Side-chain replacements in a nanobody against a Mucilaginibacter response regulator

The target is a response regulator transcription factor from Mucilaginibacter, possibly a single domain of it.

Target sequence: MNCFIIDDEPYSIDTLSSYIQETSSLTLVGSSSSAVDGMSKVLNAGDVDLVFLDVDMPTLSGIEIAKLLPQNISVIFCTAHARYAVKAFDVQAQDFLLKPVSFPRFLQAVNKVMASRHNVHQGNIDFQADALFINPGVKGKFVQITLHNILYIEGLKNYVLIHTNDGKNFITYLTMSEIQRSLTDKGFLRIHKSYIINKSKIVAIEGNTVKIEHDIDLPIGTTYREFFLQEITKFTLQSKRKN

Starting nanobody, numbered sequentially along the chain: QVQLVESGGGLVQAGGSLRLSCAASGRTSSINNMGWFRQAPGKEREIVGAIELSDGSIYYADSVRGRVTISRDYAQNTVYLQMNSLKPEDTAVYYCAAITYIVIDGWYDREFYQYWGQGTQVTVSS

Predicted structure:
């Protein structure tokens, strides 16, 4: 997701920028300390998905900015004043963060935005992140990977490659079995000893090949073919073409 | 696709210094990590040090710690290896390498490196 920050406090911009940089599913495309300048930049960029927006700003409040933004742009408010929570609901903000913003609360808000944007069919039980979290063993650090962005996972000797549709491909020390367990009931299928795919990214199935988004073709392993077809058939409509 | 070209190798006396350069070309904006490796005759290729370009974090192998420095020039897409207090044991072919994946951990692991330069010879005479 492409993020923009509008906040007249430099410390708040620095904090949110740091959190965005620590969150691999997010890309900071800009920030502004001016409400009017920030709104103009967001509208003219055309590729902003999420705005972190301070409420109390000179000249134009964050509530007013949220009303003017296109509905395809998600808003998370960041403010020192809890009294704005009711007004944030009125403008259909995705979440409301009280300063000082903690990283866990920031992640919770981001995950809520991601769940809302892809119309999660698993309902309210999925309020927890629609994301894979990996702890590299560095103190106070973990990596978040949004499940919706994952195209497929490729197994290599002692590690896996996680291929995403936003070009942020990840490598980590995990086995295929370990990552498969983490993805249980999350819309992924193992199709080969070396491949796990995201079911929502399947474009076509032709012979022993799964075609996924971005013209990627992956082989179905012989021992995985029967189970794979059983799973896909559950959601397949049959054409009424007569022979 | 990324191309890497090393330069700066040569003959140097023990106790001397040498600066290696690695120039990157092609899709250089996709590079997340760069590293220096070396291979002495009859030995496996080993890491010397590596840098994570996003935050500037640097790893140095124990065998060279305190004697080498990795630095970079963003404008020229170049990474440097400054080697000081050189020993005859430092004689090897030195390779530059790069990763375009986002490495969650282990960016000093040789198996993660996708692109390699041709190597440059460093010879330290006694």
């Amino acid at each position: 997701m492409n993020c923009f920050i509008i906040d007249d406090e430099p410390y708040s911009i620095d904090t949110l920028s740091s959190y965005i940089q620590e969150t691999s599913s997010l890309t900071l495309v800009g920030s502004s300390s001016s409400a009017v300048d920030g709104m103009s930049k967001v509208l003219n960029a055309g590729d902003v998905d999420l705005v972190f927006l301070d409420v109390d700003m000179p000249t134009l409040s964050g509530i007013e900015i949220a009303k003017l933004l296109p509905q395809n742009i998600s808003v998370i408010f960041c403010t020192a004043h809890a009294r704005y929570a009711v007004k944030a609901f009125d403008v259909q903000a995705q979440d409301f963060l009280l300063k000082p913003v903690s990283f866990p609360r920031f992640l919770q808000a981001v995950n809520k935005v991601m769940a809302s944007r892809h119309n999660v069919h698993q309902g309210n039980i999925d309020f927890q992140a629609d994301a894979l979290f990996i702890n590299p063993g560095v103190k106070g650090k973990f990596v978040q990977i949004t499940l919706h962005n994952i195209l497929y996972i490729e197994g290599l000797k002692n590690y896996v490659l996680i291929h995403t549709n936003d070009g942020k491909n990840f490598i980590t020390y995990l086995t295929m079995s370990e990552i498969q367990r983490s993805l249980t009931d999350k819309g992924f299928l193992r199709i080969h000893k070396s491949y796990i795919i995201n079911k929502s990214k399947i474009v076509a199935i032709e012979g022993n090949t799964v075609k996924i988004e971005h013209d990627i073709d992956l082989p179905i392993g012989t021992t995985y073919r029967e189970f794979f077809l059983q799973e896909i058939t559950k959601f397949t409509l049959q054409s009424k073409r007569k022979n | 696709q990324v191309q890497l070209v090393e330069s700066g190798g040569g003959l140097v006396q023990a106790g001397g210094s040498l600066r290696l350069s690695c120039a990157a070309s092609g899709r250089t904006s996709s590079i997340n990590n760069m590293g220096w490796f070396r291979q002495a005759p009859g030995k496996e290729r080993e890491i010397v040090g590596a840098i994570e370009l996003s935050d500037g974090s640097i790893y140095y192998a124990d065998s060279v710690r305190g004697r080498v420095t990795i630095s970079r020039d963003y404008a020229q897409n170049t990474v440097y290896l400054q080697m000081n207090s050189l020993k005859p044991e430092d004689t090897a072919v030195y390779y530059c390498a790069a990763i375009t994946y986002i490495v969650i951990d282990g960016w000093y692991d040789r198996e993660f490196y996708q692109y390699w330069g041709q190597g440059t010879q460093v010879t330290v005479s006694s």

All structures and binding changes described here are computed predictions, not experimental observations.

With Y101G, the modelled interface deteriorates sharply relative to the starting design, which remains the parent. Tyr101, in the binder's CDR3 loop, rests against target Leu161, Asn169 and Ile171. The glycine candidate cannot be placed reliably, which suggests a need for the ring's bulk or for a less flexible backbone.

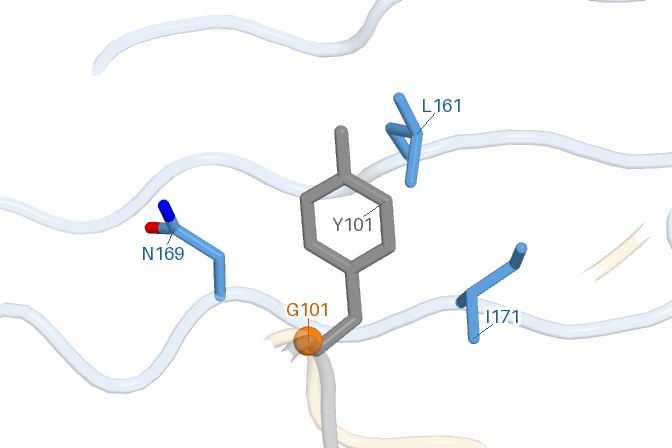
Y101G laid onto the parent's pose near target Leu161, Asn169 and Ile171, with the old side chain gray, the new one orange and target residues blue. Each close-up shows one of several predicted models, with close polar atoms joined by dashes; a bond that most other predictions lack is treated as absent in the text.

R110P is superior by the score and becomes the parent. Neither arginine nor proline at this CDR3 position makes lasting contact with the target, and binder Glu111 loses a backbone hydrogen bond to target Tyr159. The contacts do not explain the gain, although proline may stiffen the loop in a useful shape.

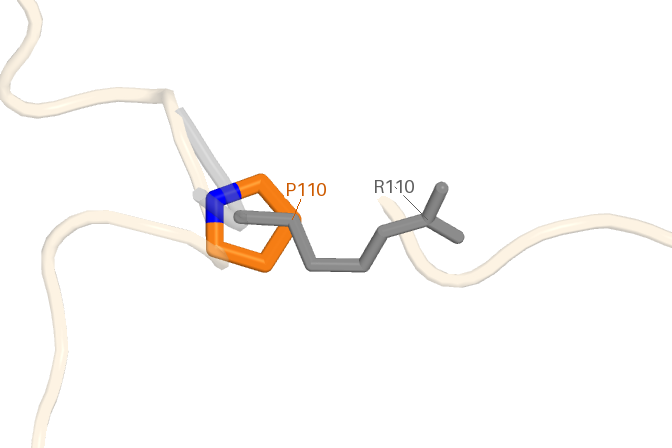
R110P, with no target residue close enough to be drawn.

V103Y+Y108G is far inferior to the parent by the score. Binder Val103 sits against target Ile171, which the tyrosine only grazes, and Gly108 gives up the contact of Tyr108 with target Tyr173. Binder Glu111 regains its hydrogen bond, but two nonpolar contacts weaken together, and either replacement could be responsible.

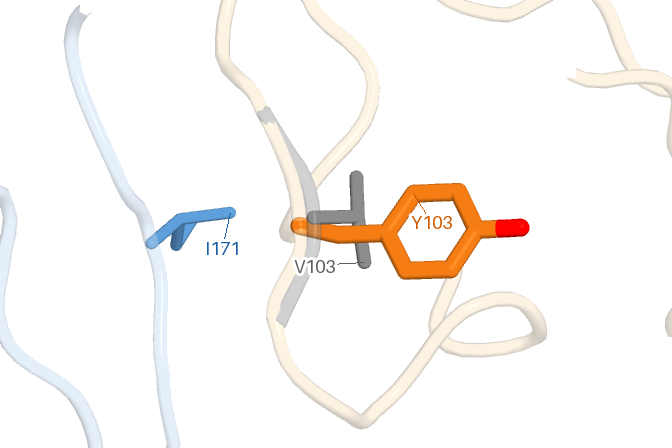
V103Y beside target Ile171.

The modelled interface deteriorates with G106R. Glycine and arginine alike only brush target Tyr173, so the contacts offer no explanation. This part of CDR3 may need a backbone conformation that glycine adopts more easily.

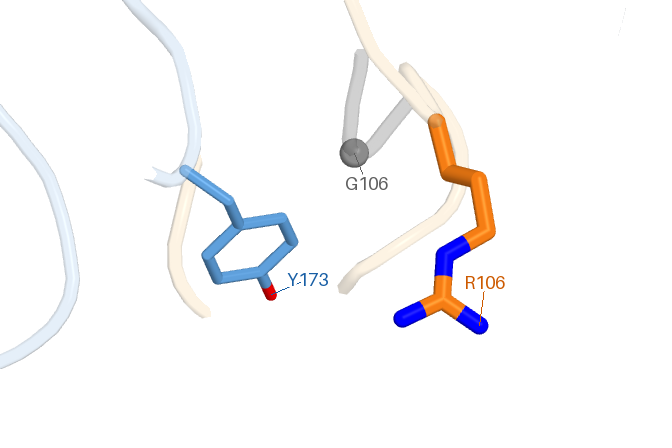
G106R beside target Tyr173.

E111P also scores as inferior to the parent. Binder Glu111 makes marginal contact with target Lys157 and Tyr159, whereas proline settles against Tyr159. That closer contact is evidently insufficient, perhaps because a second consecutive proline constrains the loop too much.

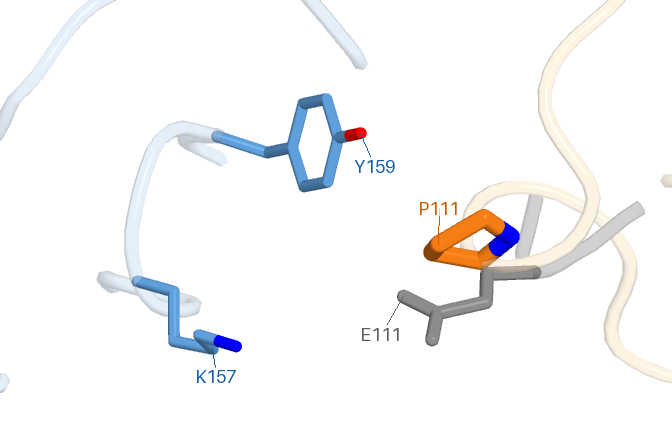
E111P near target Lys157 and Tyr159.

For I102F+D105M, the modelled interface deteriorates. Binder Phe102 retains the isoleucine's contacts with target Lys168 and Phe170 and its backbone hydrogen bonds to Asn169 and Ile171. Binder Asp105 lies against target Pro136, Thr172 and Tyr173, hydrogen bonding to Thr172 and the Tyr173 backbone, while methionine keeps only the packing on Tyr173. The lost polar contacts are a plausible cause, but neither replacement is tested alone.

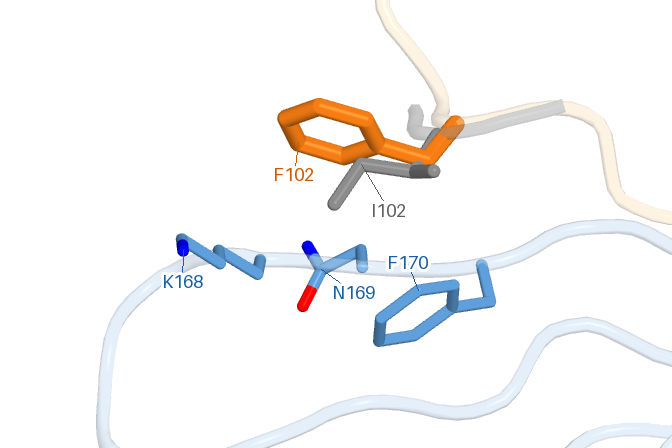
I102F with target Lys168, Asn169 and Phe170.

V103I improves the modelled interface and is carried forward. Like valine, isoleucine rests on target Ile171, and its extra carbon may fill the space better while preserving a branched shape suited to an extended backbone. Elsewhere, binder Ser57 and Tyr59 in CDR2 gain hydrogen bonds to target Lys141, and binder Tyr101 reaches target His163, so part of the benefit may be indirect.

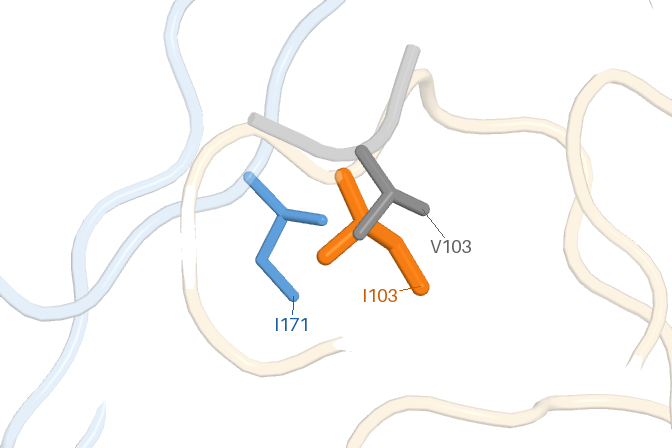
V103I against target Ile171.

F112Y is markedly inferior by the score. Phe112, in the binder's CDR3, nestles among target Tyr159, Ile171 and Tyr173, but the tyrosine candidate yields no dependable pose. A single added hydroxyl has a large effect, possibly because this largely nonpolar site offers it neither room nor a partner.

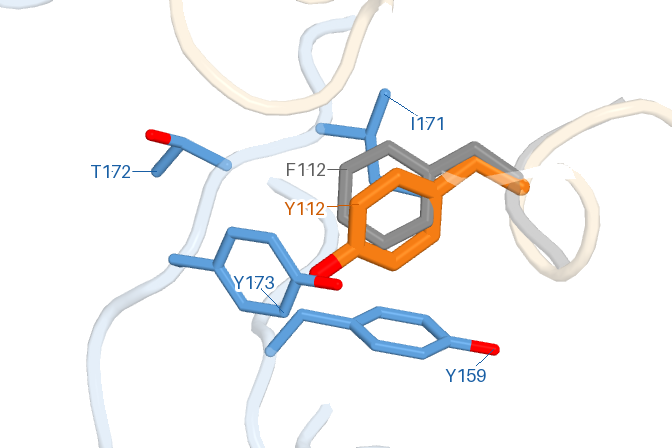
F112Y laid onto the parent's pose among target Tyr159, Ile171, Thr172 and Tyr173.

With I99T+E111R the modelled interface improves, and this candidate becomes the parent. Binder Thr99 lacks the isoleucine's contact with target Ile171. Binder Arg111 trades the salt bridge that Glu111 makes with target Lys157 in the parent for packing on Tyr159, an aromatic surface that can suit arginine. Binder Tyr101 also loses target His163 and Phe170, and binder Asp105 loses a backbone hydrogen bond to target Thr172. With so much lost, the contacts explain the gain poorly, and neither replacement can be credited separately.

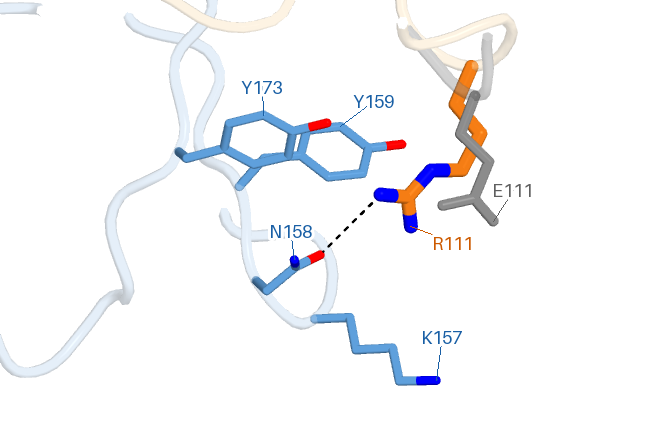
E111R near target Lys157, Asn158, Tyr159 and Tyr173.

I104Y causes a steep deterioration of the modelled interface. Binder Ile104 fills a mostly hydrophobic site formed by target Ile134, Pro136, Val143, Phe170 and Thr172, and its backbone hydrogen bonds to Ile171. No trustworthy pose emerges with tyrosine, whose long ring and polar tip probably fit this site badly.

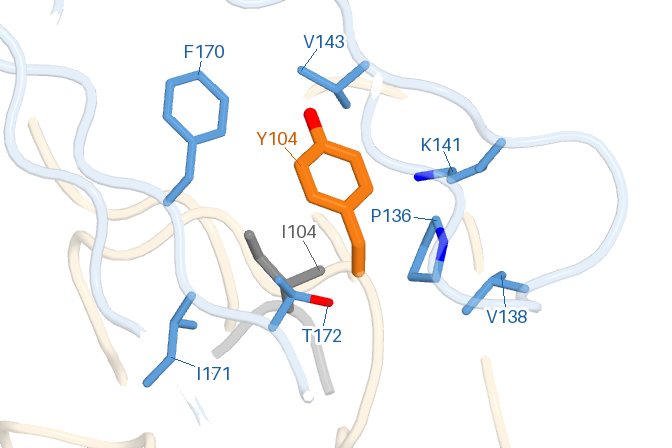
I104Y among target Pro136, Val143, Phe170, Ile171 and Thr172.

By the score, D105L+F112W is much inferior to the parent. Binder Leu105 keeps the aspartate's contact with target Tyr173 and adds a backbone hydrogen bond to Ile171, but leaves Pro136. Binder Trp112 holds target Tyr159 and Ile171 while exchanging Tyr173 for Leu156. Binder Ile103 also loses its contact with target Ile171, Tyr108 its packing on Tyr173, and Asp109 its hydrogen bond to that residue. Either replacement could be displacing the loop.

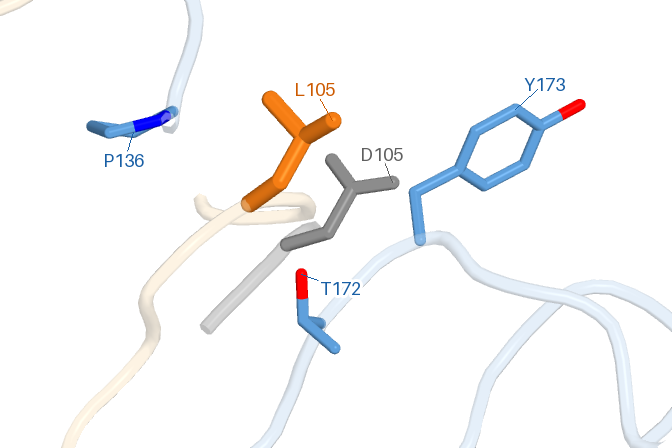
D105L near target Pro136, Thr172 and Tyr173, with the old binder laid onto the new pose.

Y101G, now applied to the current parent, again makes the modelled interface deteriorate severely. Glycine loses target Leu161 and scarcely reaches Asn169 and Ile171, and binder Ile103 slips off Ile171. Binder Asp105 gains packing on target Thr172 and hydrogen bonds to it and to the Tyr173 backbone, but these do not appear to compensate.

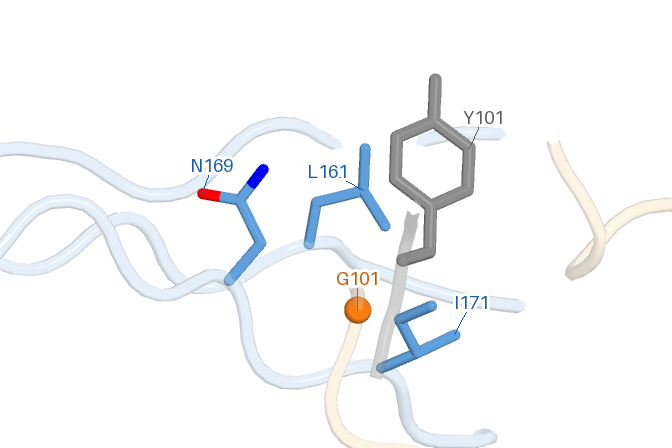
Y101G near target Leu161, Asn169 and Ile171.

Y101P is likewise far inferior by the score. Proline keeps all the tyrosine's target partners and adds Phe170, and binder Asp105 makes the same gains as with glycine. However, binder Ile104, Tyr108 and Arg111 lose target Pro136, Tyr173 and Tyr159, respectively. Proline's restricted backbone may distort the loop, so local contact alone seems insufficient.

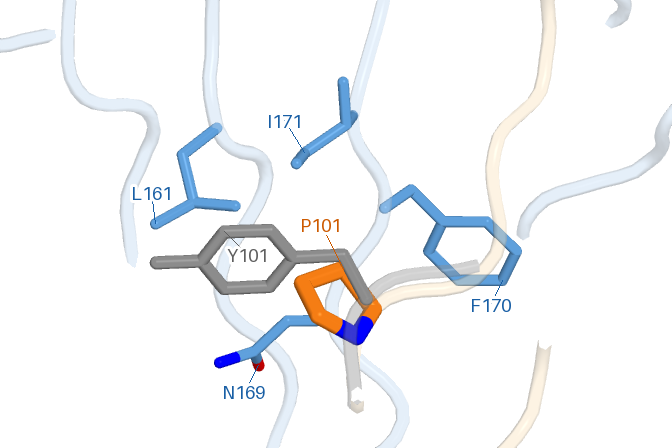
Y101P with target Leu161, Asn169, Phe170 and Ile171.

Under Y101S the modelled interface deteriorates, though less drastically. Serine contacts target Asn169 and Ile171 but not Leu161, binder Ile103 loses Ile171, and binder Asp105 again gains its hydrogen bonds. Taken together, the replacements at 101 suggest that both a sizeable side chain and an ordinary backbone matter, with serine supplying only the latter.

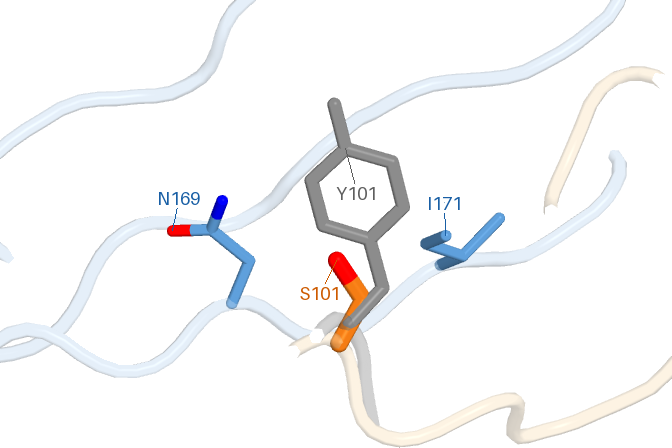
Y101S beside target Asn169 and Ile171, with the old binder laid onto the new pose.

The score places I103M+R111I as greatly inferior to the parent. Binder Met103 still lies on target Ile171, but Ile111 loses the arginine's contact with target Tyr159. Binder Tyr108 and Asp109 both disengage from target Tyr173, while binder Asp105 gains interactions with target Ile171 and Thr172. The loop's hold on the two tyrosines appears to loosen, although the cause cannot be assigned to one replacement.

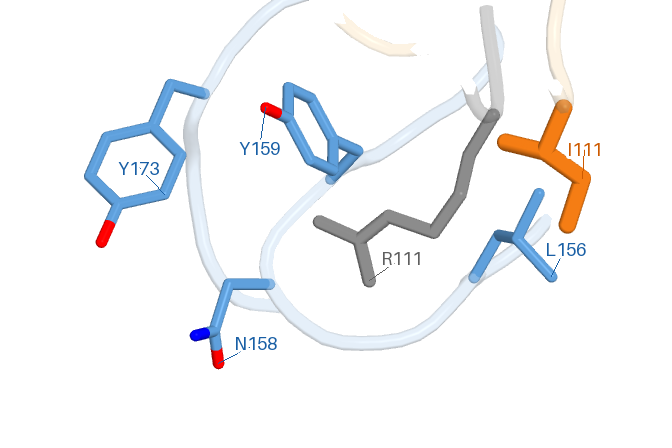
R111I near target Leu156, Asn158, Tyr159 and Tyr173.

S57G+I104T produces a large deterioration in the modelled interface. Gly57 removes the binder's serine hydrogen bond to target Lys141. Binder Thr104 hydrogen bonds to target Thr172 and the Ile171 backbone, but of the isoleucine's packing partners it retains only Val143. Underfilling a hydrophobic site with a polar group is a likely cost, though the CDR2 change may contribute.

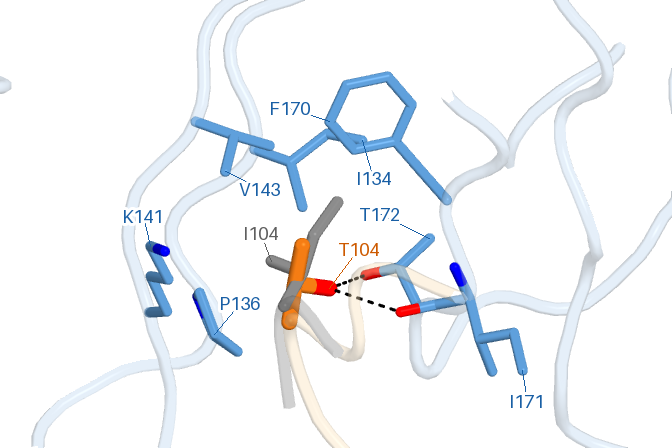
I104T among target Ile134, Pro136, Val143, Phe170, Ile171 and Thr172.

The best design overall carries I99T+V103I+R110P+E111R. It is far superior to the starting nanobody by the score, and its interface is predicted with confidence.

Its sequence is: QVQLVESGGGLVQAGGSLRLSCAASGRTSSINNMGWFRQAPGKEREIVGAIELSDGSIYYADSVRGRVTISRDYAQNTVYLQMNSLKPEDTAVYYCAATTYIIIDGWYDPRFYQYWGQGTQVTVSS

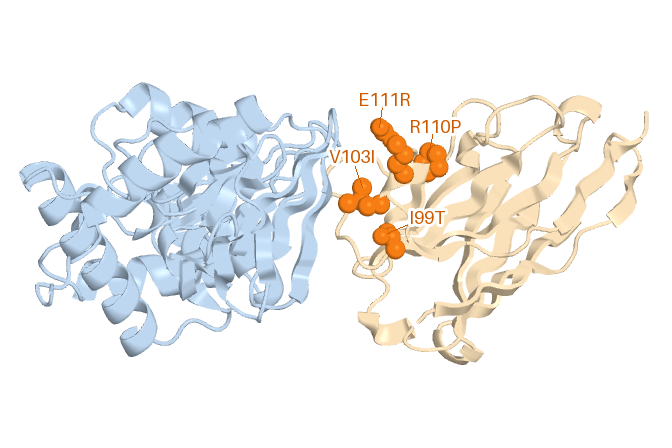
The final complex, with the target pale blue, the binder pale orange and the side chains that differ from the start as orange spheres.

Against this target, the predictions favor a CDR3 that runs along the strand containing target Asn169 to Thr172, held by backbone hydrogen bonds from binder Ile102 and Ile104. They favor tyrosine at binder position 101, covering target Leu161, Asn169 and Ile171, and isoleucine over valine at 103. Position 104 appears to need a medium-sized hydrophobic side chain for the site around target Ile134, Pro136, Val143 and Phe170. Position 112 appears to need phenylalanine between target Tyr159, Ile171 and Tyr173.

Around this core, the preferred design keeps binder Asp105, Tyr108 and Asp109 against target Tyr173, with glycine at 106 and proline at 110. Binder Arg111, favored only in combination with Thr99, lies on target Tyr159. In CDR2, binder Asp55 and Ser57 meet target Lys141 with a salt bridge and a hydrogen bond.

The predictions disfavor glycine, proline or serine at binder position 101, tyrosine at 104 or 112, arginine at 106 and proline at 111. They also argue against accepting extra hydrogen bonds at the expense of the loop's nonpolar packing.